# Design review: a minibinder against a Clostridiaceae LexA family protein

The target is a LexA family protein from Clostridiaceae, and the sequence used here may be a single domain of it.

Target sequence: MITEKQKKVLKAIHYYINANGISPSMRNLCDLLGLKSKSTIYSHLSNLQRDGFITKIDTIPRSIKITDAGLKEIKR

The starting design is a helical minibinder of 78 residues: GFEKEIRENLRKALLDPESFKDYPEKTGEKSAEDYLDMMKEQVLSGIETMFDPETRKKAEKIAKEVLKEVKKELKENQ

Predicted starting complex, target first:
């Protein structure tokens, strides 16, 4: 089940993609969410991936993909 | 408009050092083509999440144009 924090992060990712045509970097997400540490964002992304709302490949820049389940949560 | 904003923002993102983070500029063996092939998948995958089908088609066309343009710029900077 998605938390409000997870949903906020997921919406930020989708917003960035709609505005830029590409997935955000960790720095982009930190700036967008007002966070100082990339490790905090990484923790949120790991939780989103664990729960099936995104996929990512840690060695590939901008590799975050929102799953169909994640897209459904954004629509709610 | 939307098309001009996507063109400018996508170009800036592709040329952002964070997008190059693990790109092996030091080796010289990986080309702008290799980098952009990798990024093309990420770009098109992201655009597929846009809700409006017509917006997706427009964004895909723009993305392909921008990727071609950035390819030329990266070759000039190598």
């Amino acid at each position: 089940m998605i938390t409000e924090k997870q949903k906020k992060v997921l919406k930020a990712i989708h917003y960035y993609i709609n505005a830029n045509g590409i997935s955000p970097s960790m720095r982009n997400l930190c700036d967008l969410l007002g966070l100082k540490s990339k490790s905090t964002i990484y923790s949120h992304l790991s939780n989103l991936q664990r729960d099936g709302f995104i996929t990512k490949i840690d060695t590939i820049p901008r590799s975050i993909k929102i799953t169909d389940a994640g897209l459904k949560e954004i629509k709610r | 408009g939307f098309e001009k904003e996507i063109r400018e923002n996508l170009r800036k993102a592709l040329l952002d050092p964070e997008s190059f983070k693990d790109y092996p500029e030091k080796t010289g063996e990986k080309s702008a083509e290799d980098y952009l092939d990798m990024m093309k998948e990420q770009v098109l995958s992201g655009i597929e999440t846009m809700f409006d089908p017509e917006t997706r088609k427009k964004a895909e066309k723009i993305a392909k144009e921008v990727l071609k343009e950035v390819k030329k710029e990266l070759k000039e900077n190598q």

The site centres on the end of a target helix and the loop after it, from H14 to S23. Around this lie a second target loop, from D58 to I66, a helical patch with L71, I74 and K75, and the basic residues R27 and K38.

All structures and effects on binding are computed by a model, not measured. Each mutant is compared with the parent, the best design up to that point. Target residues are always labelled as such, and all others belong to the binder.

## 1. I6->N, K21->Y and V43->Q

With I6->N, K21->Y and V43->Q, the mutant is predicted to bind much more weakly than the starting design. In the parent, I6 in helix 1 rests on target A19 and N20, V43 in helix 2 meets target I22, and loop residue K21 lies near the like charge of target K38. The mutant cannot be placed reliably, but making hydrophobic contacts polar plausibly outweighs any relief of repulsion.

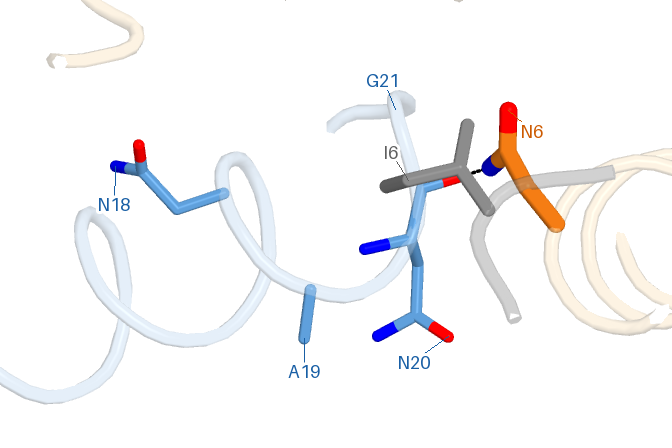
I6->N beside target N18 to G21, with the old side chain in gray, the new one in orange and target residues in blue. Dashes in these pictures mark polar contacts in a single prediction; the text goes by what most predictions agree on, which may be fewer bonds.

## 2. M50->N and F51->Q

Weaker binding is predicted for M50->N with F51->Q. In the loop after helix 2, the parent's M50 lies against target N18, and F51 against target H14, I74 and K75. The mutant's pose is uncertain, though small amides probably cover this partly nonpolar patch poorly.

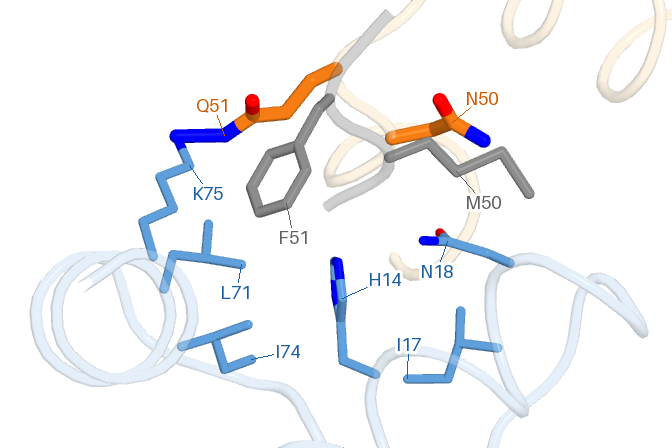
M50->N and F51->Q with target H14, N18, L71, I74 and K75.

## 3. I6->F and L36->I

The mutant carrying I6->F and L36->I is predicted to bind more tightly and becomes the parent. F6 keeps the contacts with target A19 and N20 and extends to target G21, whose lack of a side chain can let a ring approach the backbone. L10 also gains target N20 and G21, and F51 gains target L71. Position 36 has no lasting target contact before or after, so F6 is the likelier cause, although neither edit is tested alone.

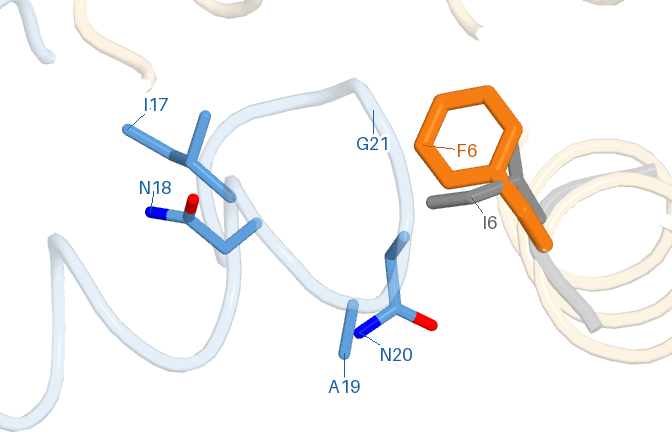
I6->F alongside target I17 to G21.

## 4. E18->M and M39->V

Together, E18->M and M39->V weaken predicted binding. Loop residue E18 only grazes target S25, R27 and K38, while M39 in helix 2 rests on target P61. Neither replacement holds a contact. The cost may come from removing an acid near basic residues, from valine's shorter reach, or both.

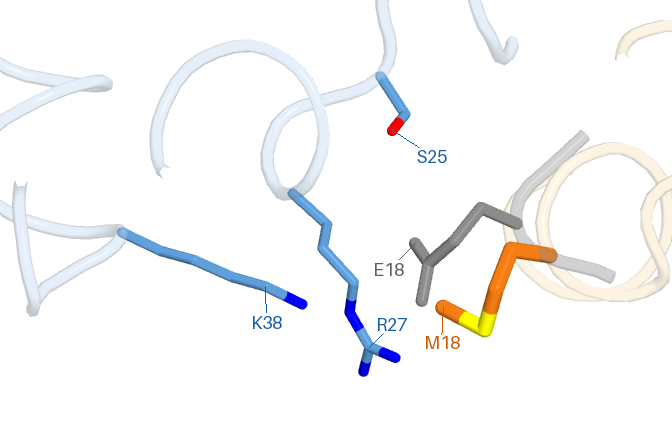
E18->M near target S25, R27 and K38.

## 5. L10->F and E41->D

L10->F with E41->D is predicted to bind more weakly. L10 in helix 1 spans target N20, G21 and I22, whereas F10 misses the isoleucine, suggesting that a rigid ring fits less well here. In helix 2, the shorter D41 gives up a marginal contact with target K65.

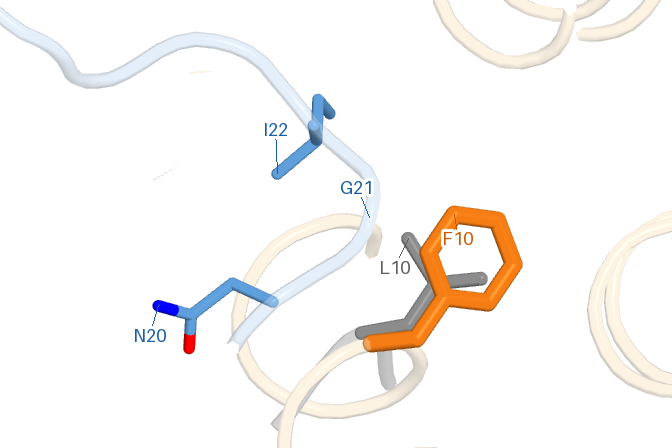
L10->F facing target N20, G21 and I22.

## 6. S19->A and S45->K

Predicted binding falls sharply with S19->A and S45->K. Alanine lacks the hydroxyl with which loop residue S19 can hydrogen-bond to target R62, and that bond disappears. In helix 2, S45 sits against target K65, but K45 hardly meets it, perhaps because the lysines repel.

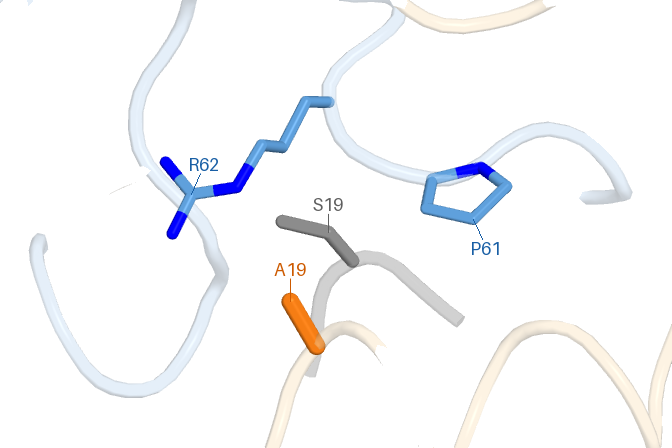
S19->A next to target P61 and R62.

## 7. N9->R and A13->I

The helix 1 edits N9->R and A13->I give a mutant expected to bind more weakly. R9 keeps the hydrogen bond from position 9 to the backbone of target A19 and adds one to target N20. I13 presses on target N20, I22 and R62, where alanine makes only light contact. However, D16 loses its salt bridge to target R62 and L10 loses target N20 and G21, so the added bulk may displace more useful interactions.

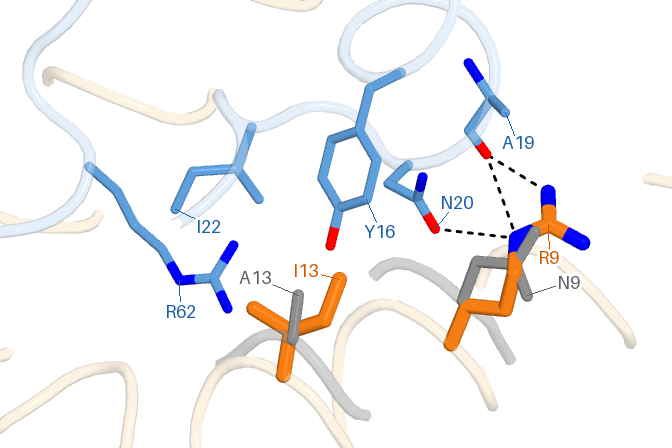
N9->R and A13->I among target Y16, A19, N20, I22 and R62.

## 8. F2->V and E41->V

For F2->V and E41->V, the prediction is weaker binding. F2 skims target N18 and E41 skims target K65, and neither valine keeps a contact. Farther away, T49 loses its backbone hydrogen bond to target H14 and its contact with target L71, although M50 and F51 gain contacts. Valine is a poor helix former, so an indirect shift is one possible explanation.

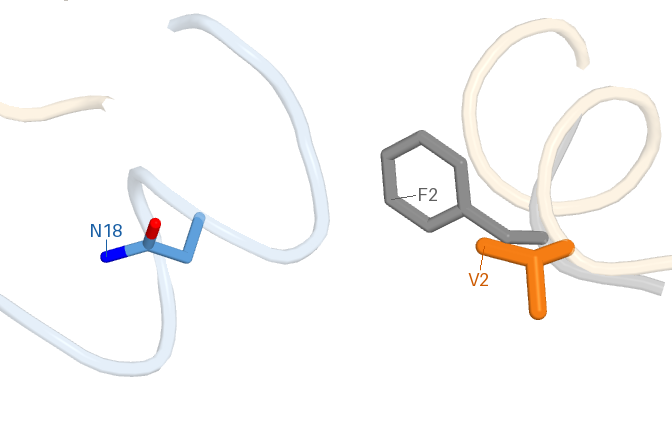
F2->V near target N18.

## 9. A13->W, E18->W and M50->H

Combining A13->W, E18->W and M50->H greatly weakens predicted binding. In the parent, A13 and E18 touch the target only lightly, while M50 leans on target N18. No dependable pose emerges, so crowding by the tryptophans is only a guess.

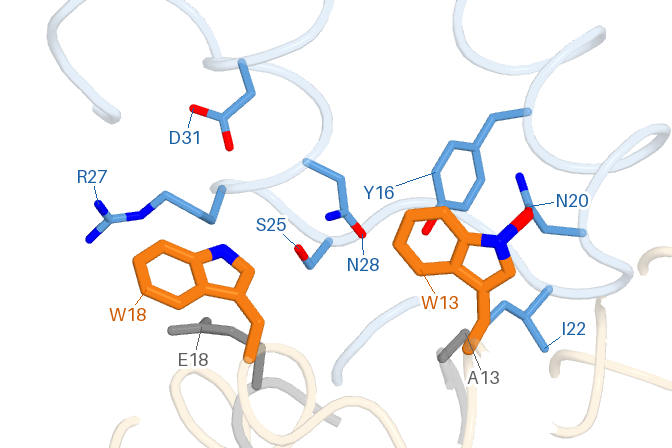
A13->W and E18->W with target Y16, N20, I22, S25 and R27.

## 10. F6->D, L10->S and Q42->W

The mutant with F6->D, L10->S and Q42->W is predicted to bind far more weakly. The parent's F6 and L10 together cover target A19 to I22, and Q42 in helix 2 meets target S63. The new contacts are uncertain, but stripping hydrophobic surface from helix 1 could explain the result whatever the tryptophan does.

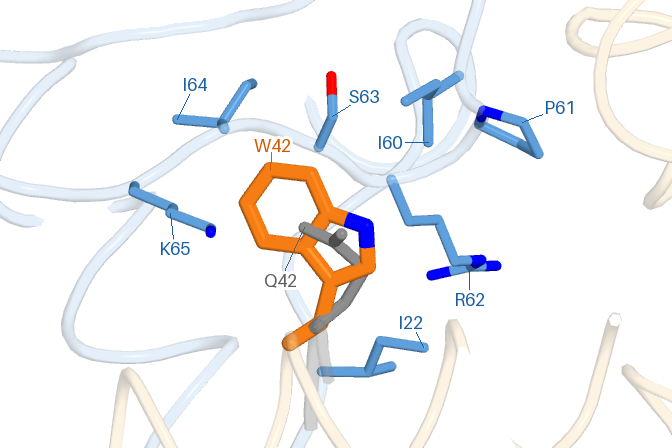
Q42->W laid onto the parent's pose, with target I22 and I60 to K65.

## 11. F2->M and S45->N

Tighter binding is predicted for F2->M with S45->N, and both edits are carried forward. M2 drops the faint contact with target N18, N45 lies against target K65 as serine does, and Q42 gains target I22. A neutral amide is a reasonable neighbour for lysine, but these small changes do not clearly explain the gain.

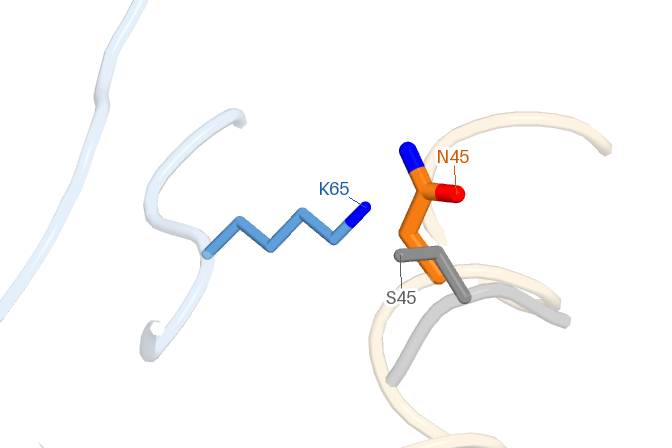
S45->N beside target K65.

## 12. F6->Y and A13->Q

With F6->Y and A13->Q, the design is predicted to bind much more weakly. Y6 retains target G21 but loses target A19 and N20. Q13 forms new hydrogen bonds to target Y16 and R62 and contacts target N20 and I22, while L10 loses target N20. The new bonds apparently fail to repay the disturbed packing along helix 1.

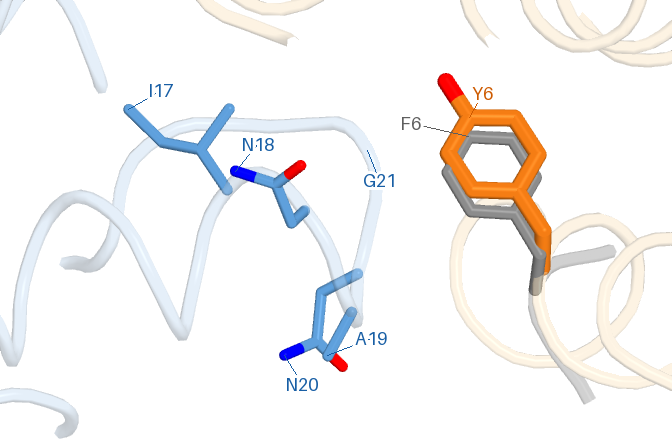
F6->Y with target I17 to G21.

## 13. N9->M and M38->E

N9->M and M38->E bring a large drop in predicted binding. In the parent, N9 hydrogen-bonds to the backbone of target A19, and M38 in helix 2 covers target I60 and P61. The mutant has no trustworthy pose, but either edit could hurt: a methionine side chain cannot donate that bond, and glutamate would put charge against a nonpolar surface.

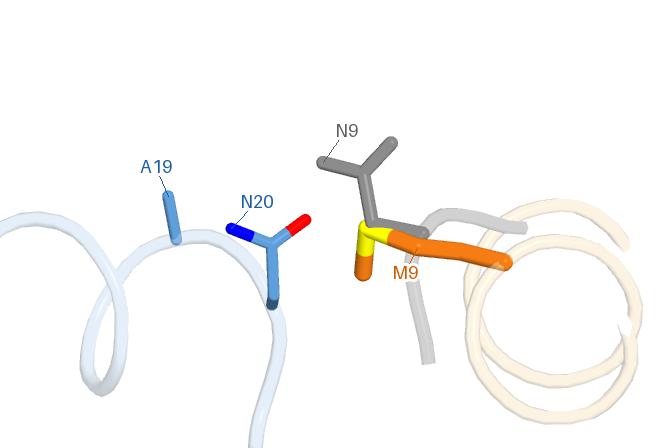
N9->M next to target A19 and N20.

## 14. L10->I and N45->K

Much weaker binding is computed for L10->I with N45->K. The parent's L10 contacts target N20 and I22, and N45 contacts target K65, but the mutant's placement is unresolved. Charge repulsion at position 45 would fit both this result and mutant 6, though isoleucine's different branching may also matter.

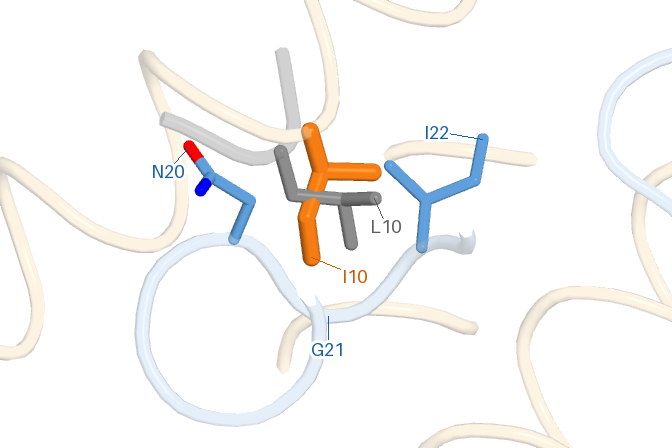
L10->I by target N20, G21 and I22.

## 15. D16->Q and G46->W

The pair D16->Q and G46->W is predicted to make binding far weaker. Glutamine removes the charge behind the salt bridge from loop residue D16 to target R62. G46 in helix 2 just brushes target I17, and there may be no room for tryptophan. Without a reliable pose, both explanations remain tentative.

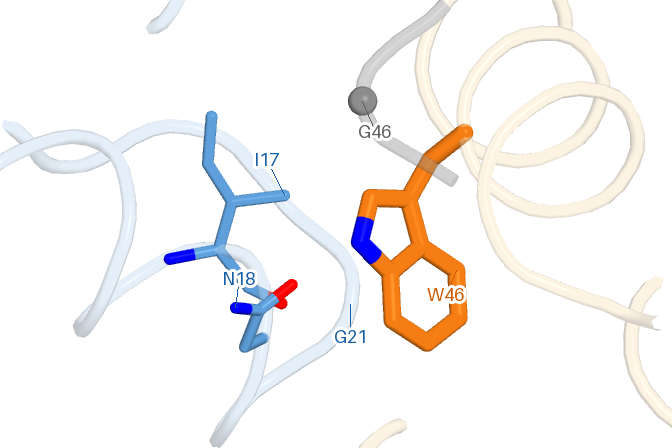
G46->W near target I17, N18 and G21.

## 16. F6->L and F51->V

After F6->L and F51->V, the mutant is predicted to bind much more weakly. L6 holds target N20 but loses target A19 and G21. Where F51 spreads over target H14, L71, I74 and K75, V51 merely grazes the lysine. The smaller side chains seem unable to cover what the rings cover.

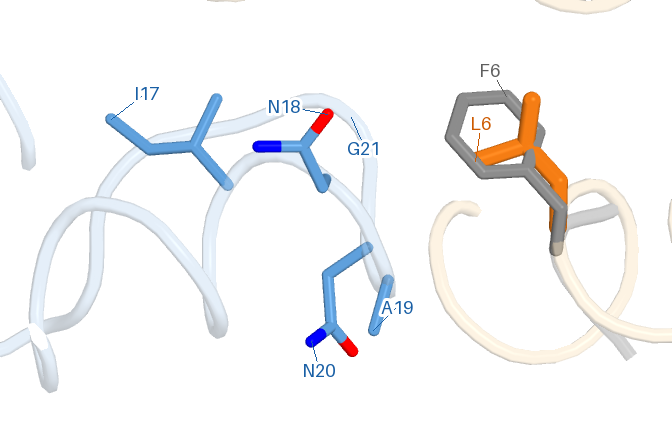
F6->L alongside target I17 to G21.

## 17. F6->W and F51->N

F6->W with F51->N lowers predicted binding steeply. W6 preserves the contacts with target A19 to G21 and adds a hydrogen bond to the backbone of target N18. N51 keeps only a faint touch on target K75, and T49 loses its bond to target H14. This points to position 51 as the likelier problem and leaves the value of W6 open.

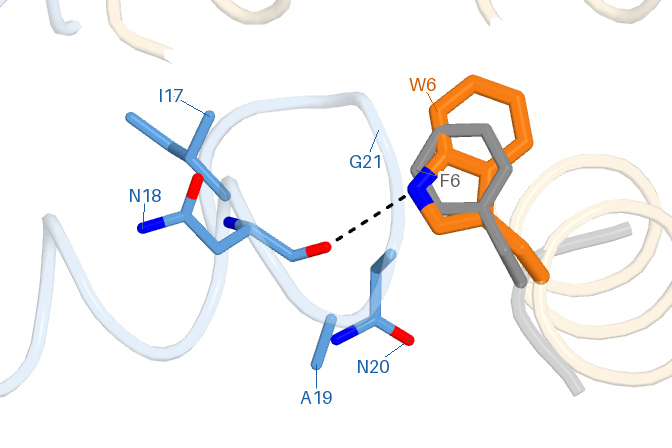
F6->W beside target I17 to G21.

## 18. K26->L, G46->S and T55->I

The mutant with K26->L, G46->S and T55->I is predicted to bind more tightly and replaces the parent. Where glycine barely reaches target I17, S46 fits against target I17 and I22 and hydrogen-bonds to the backbone of target S23. Loop position 26, previously without a steady contact, now meets target P61, and nearby Y23 gains target T59 and I60. Position 55 in helix 3 stays out of the interface. Either new patch could drive the gain, which comes despite the loss of the salt bridge from D16 to target R62.

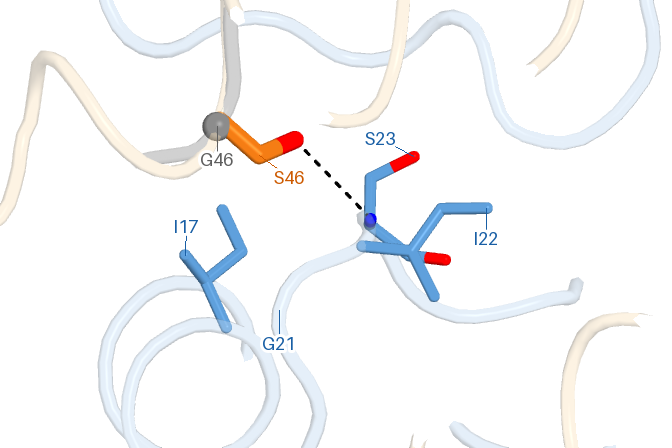
G46->S with target I17, G21, I22 and S23.

## 19. F6->V, E18->D and F51->I

Far weaker binding is predicted for F6->V, E18->D and F51->I. V6 only skims the stretch that F6 covers, I51 retains just target K75, and T49 loses its bond to target H14. D18 trades a salt bridge with target K38 for one with target R27, so the missing rings seem the more probable cause.

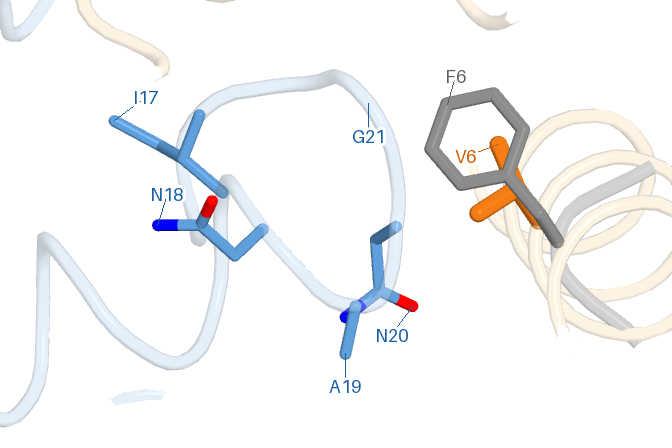
F6->V near target I17 to G21.

## The resulting design

Mutant 18 is the best overall and is predicted to bind much more tightly than the starting design. It carries F2->M, I6->F, K26->L, L36->I, S45->N, G46->S and T55->I.

Final sequence: GMEKEFRENLRKALLDPESFKDYPELTGEKSAEDYIDMMKEQVLNSIETMFDPEIRKKAEKIAKEVLKEVKKELKENQ

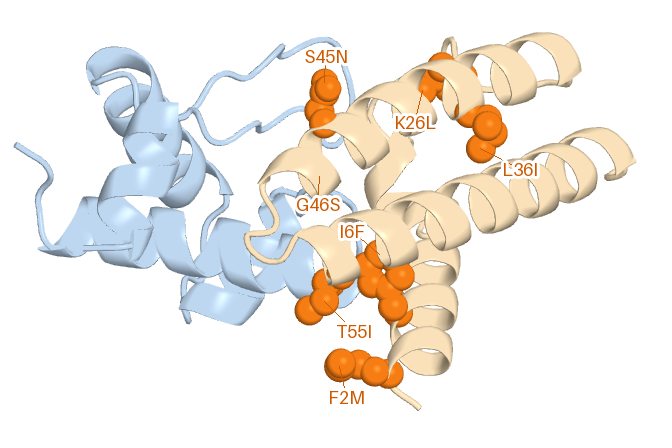
The final complex, with the target in pale blue, the binder in pale orange and side chains that differ from the start as orange spheres.

## What this target wants from a binder

Every mutant combines edits, so preferences at single positions are inferences. The predictions favor aromatic anchors: F6 over target A19 to G21, and F51 against target H14, L71, I74 and K75. They also favor nonpolar cover for target I22, from L10 and V43, and for target I60 and P61, from Y23, L26, M38 and M39.

The favored polar contacts mostly use compact, neutral side chains: N9 to the backbone of target A19, S46 to the backbone of target S23, S19 to target R62, and N45 beside target K65. An acid at position 18 appears to suit target R27 and K38.

The predictions argue against smaller side chains in place of either anchor, replacement of L10, lysine at 45, tryptophan at 46, and polar substitutes for M38 or V43. They also favor keeping alanine at 13, since mutants with larger residues there are predicted to bind more weakly even when the new side chain adds contacts.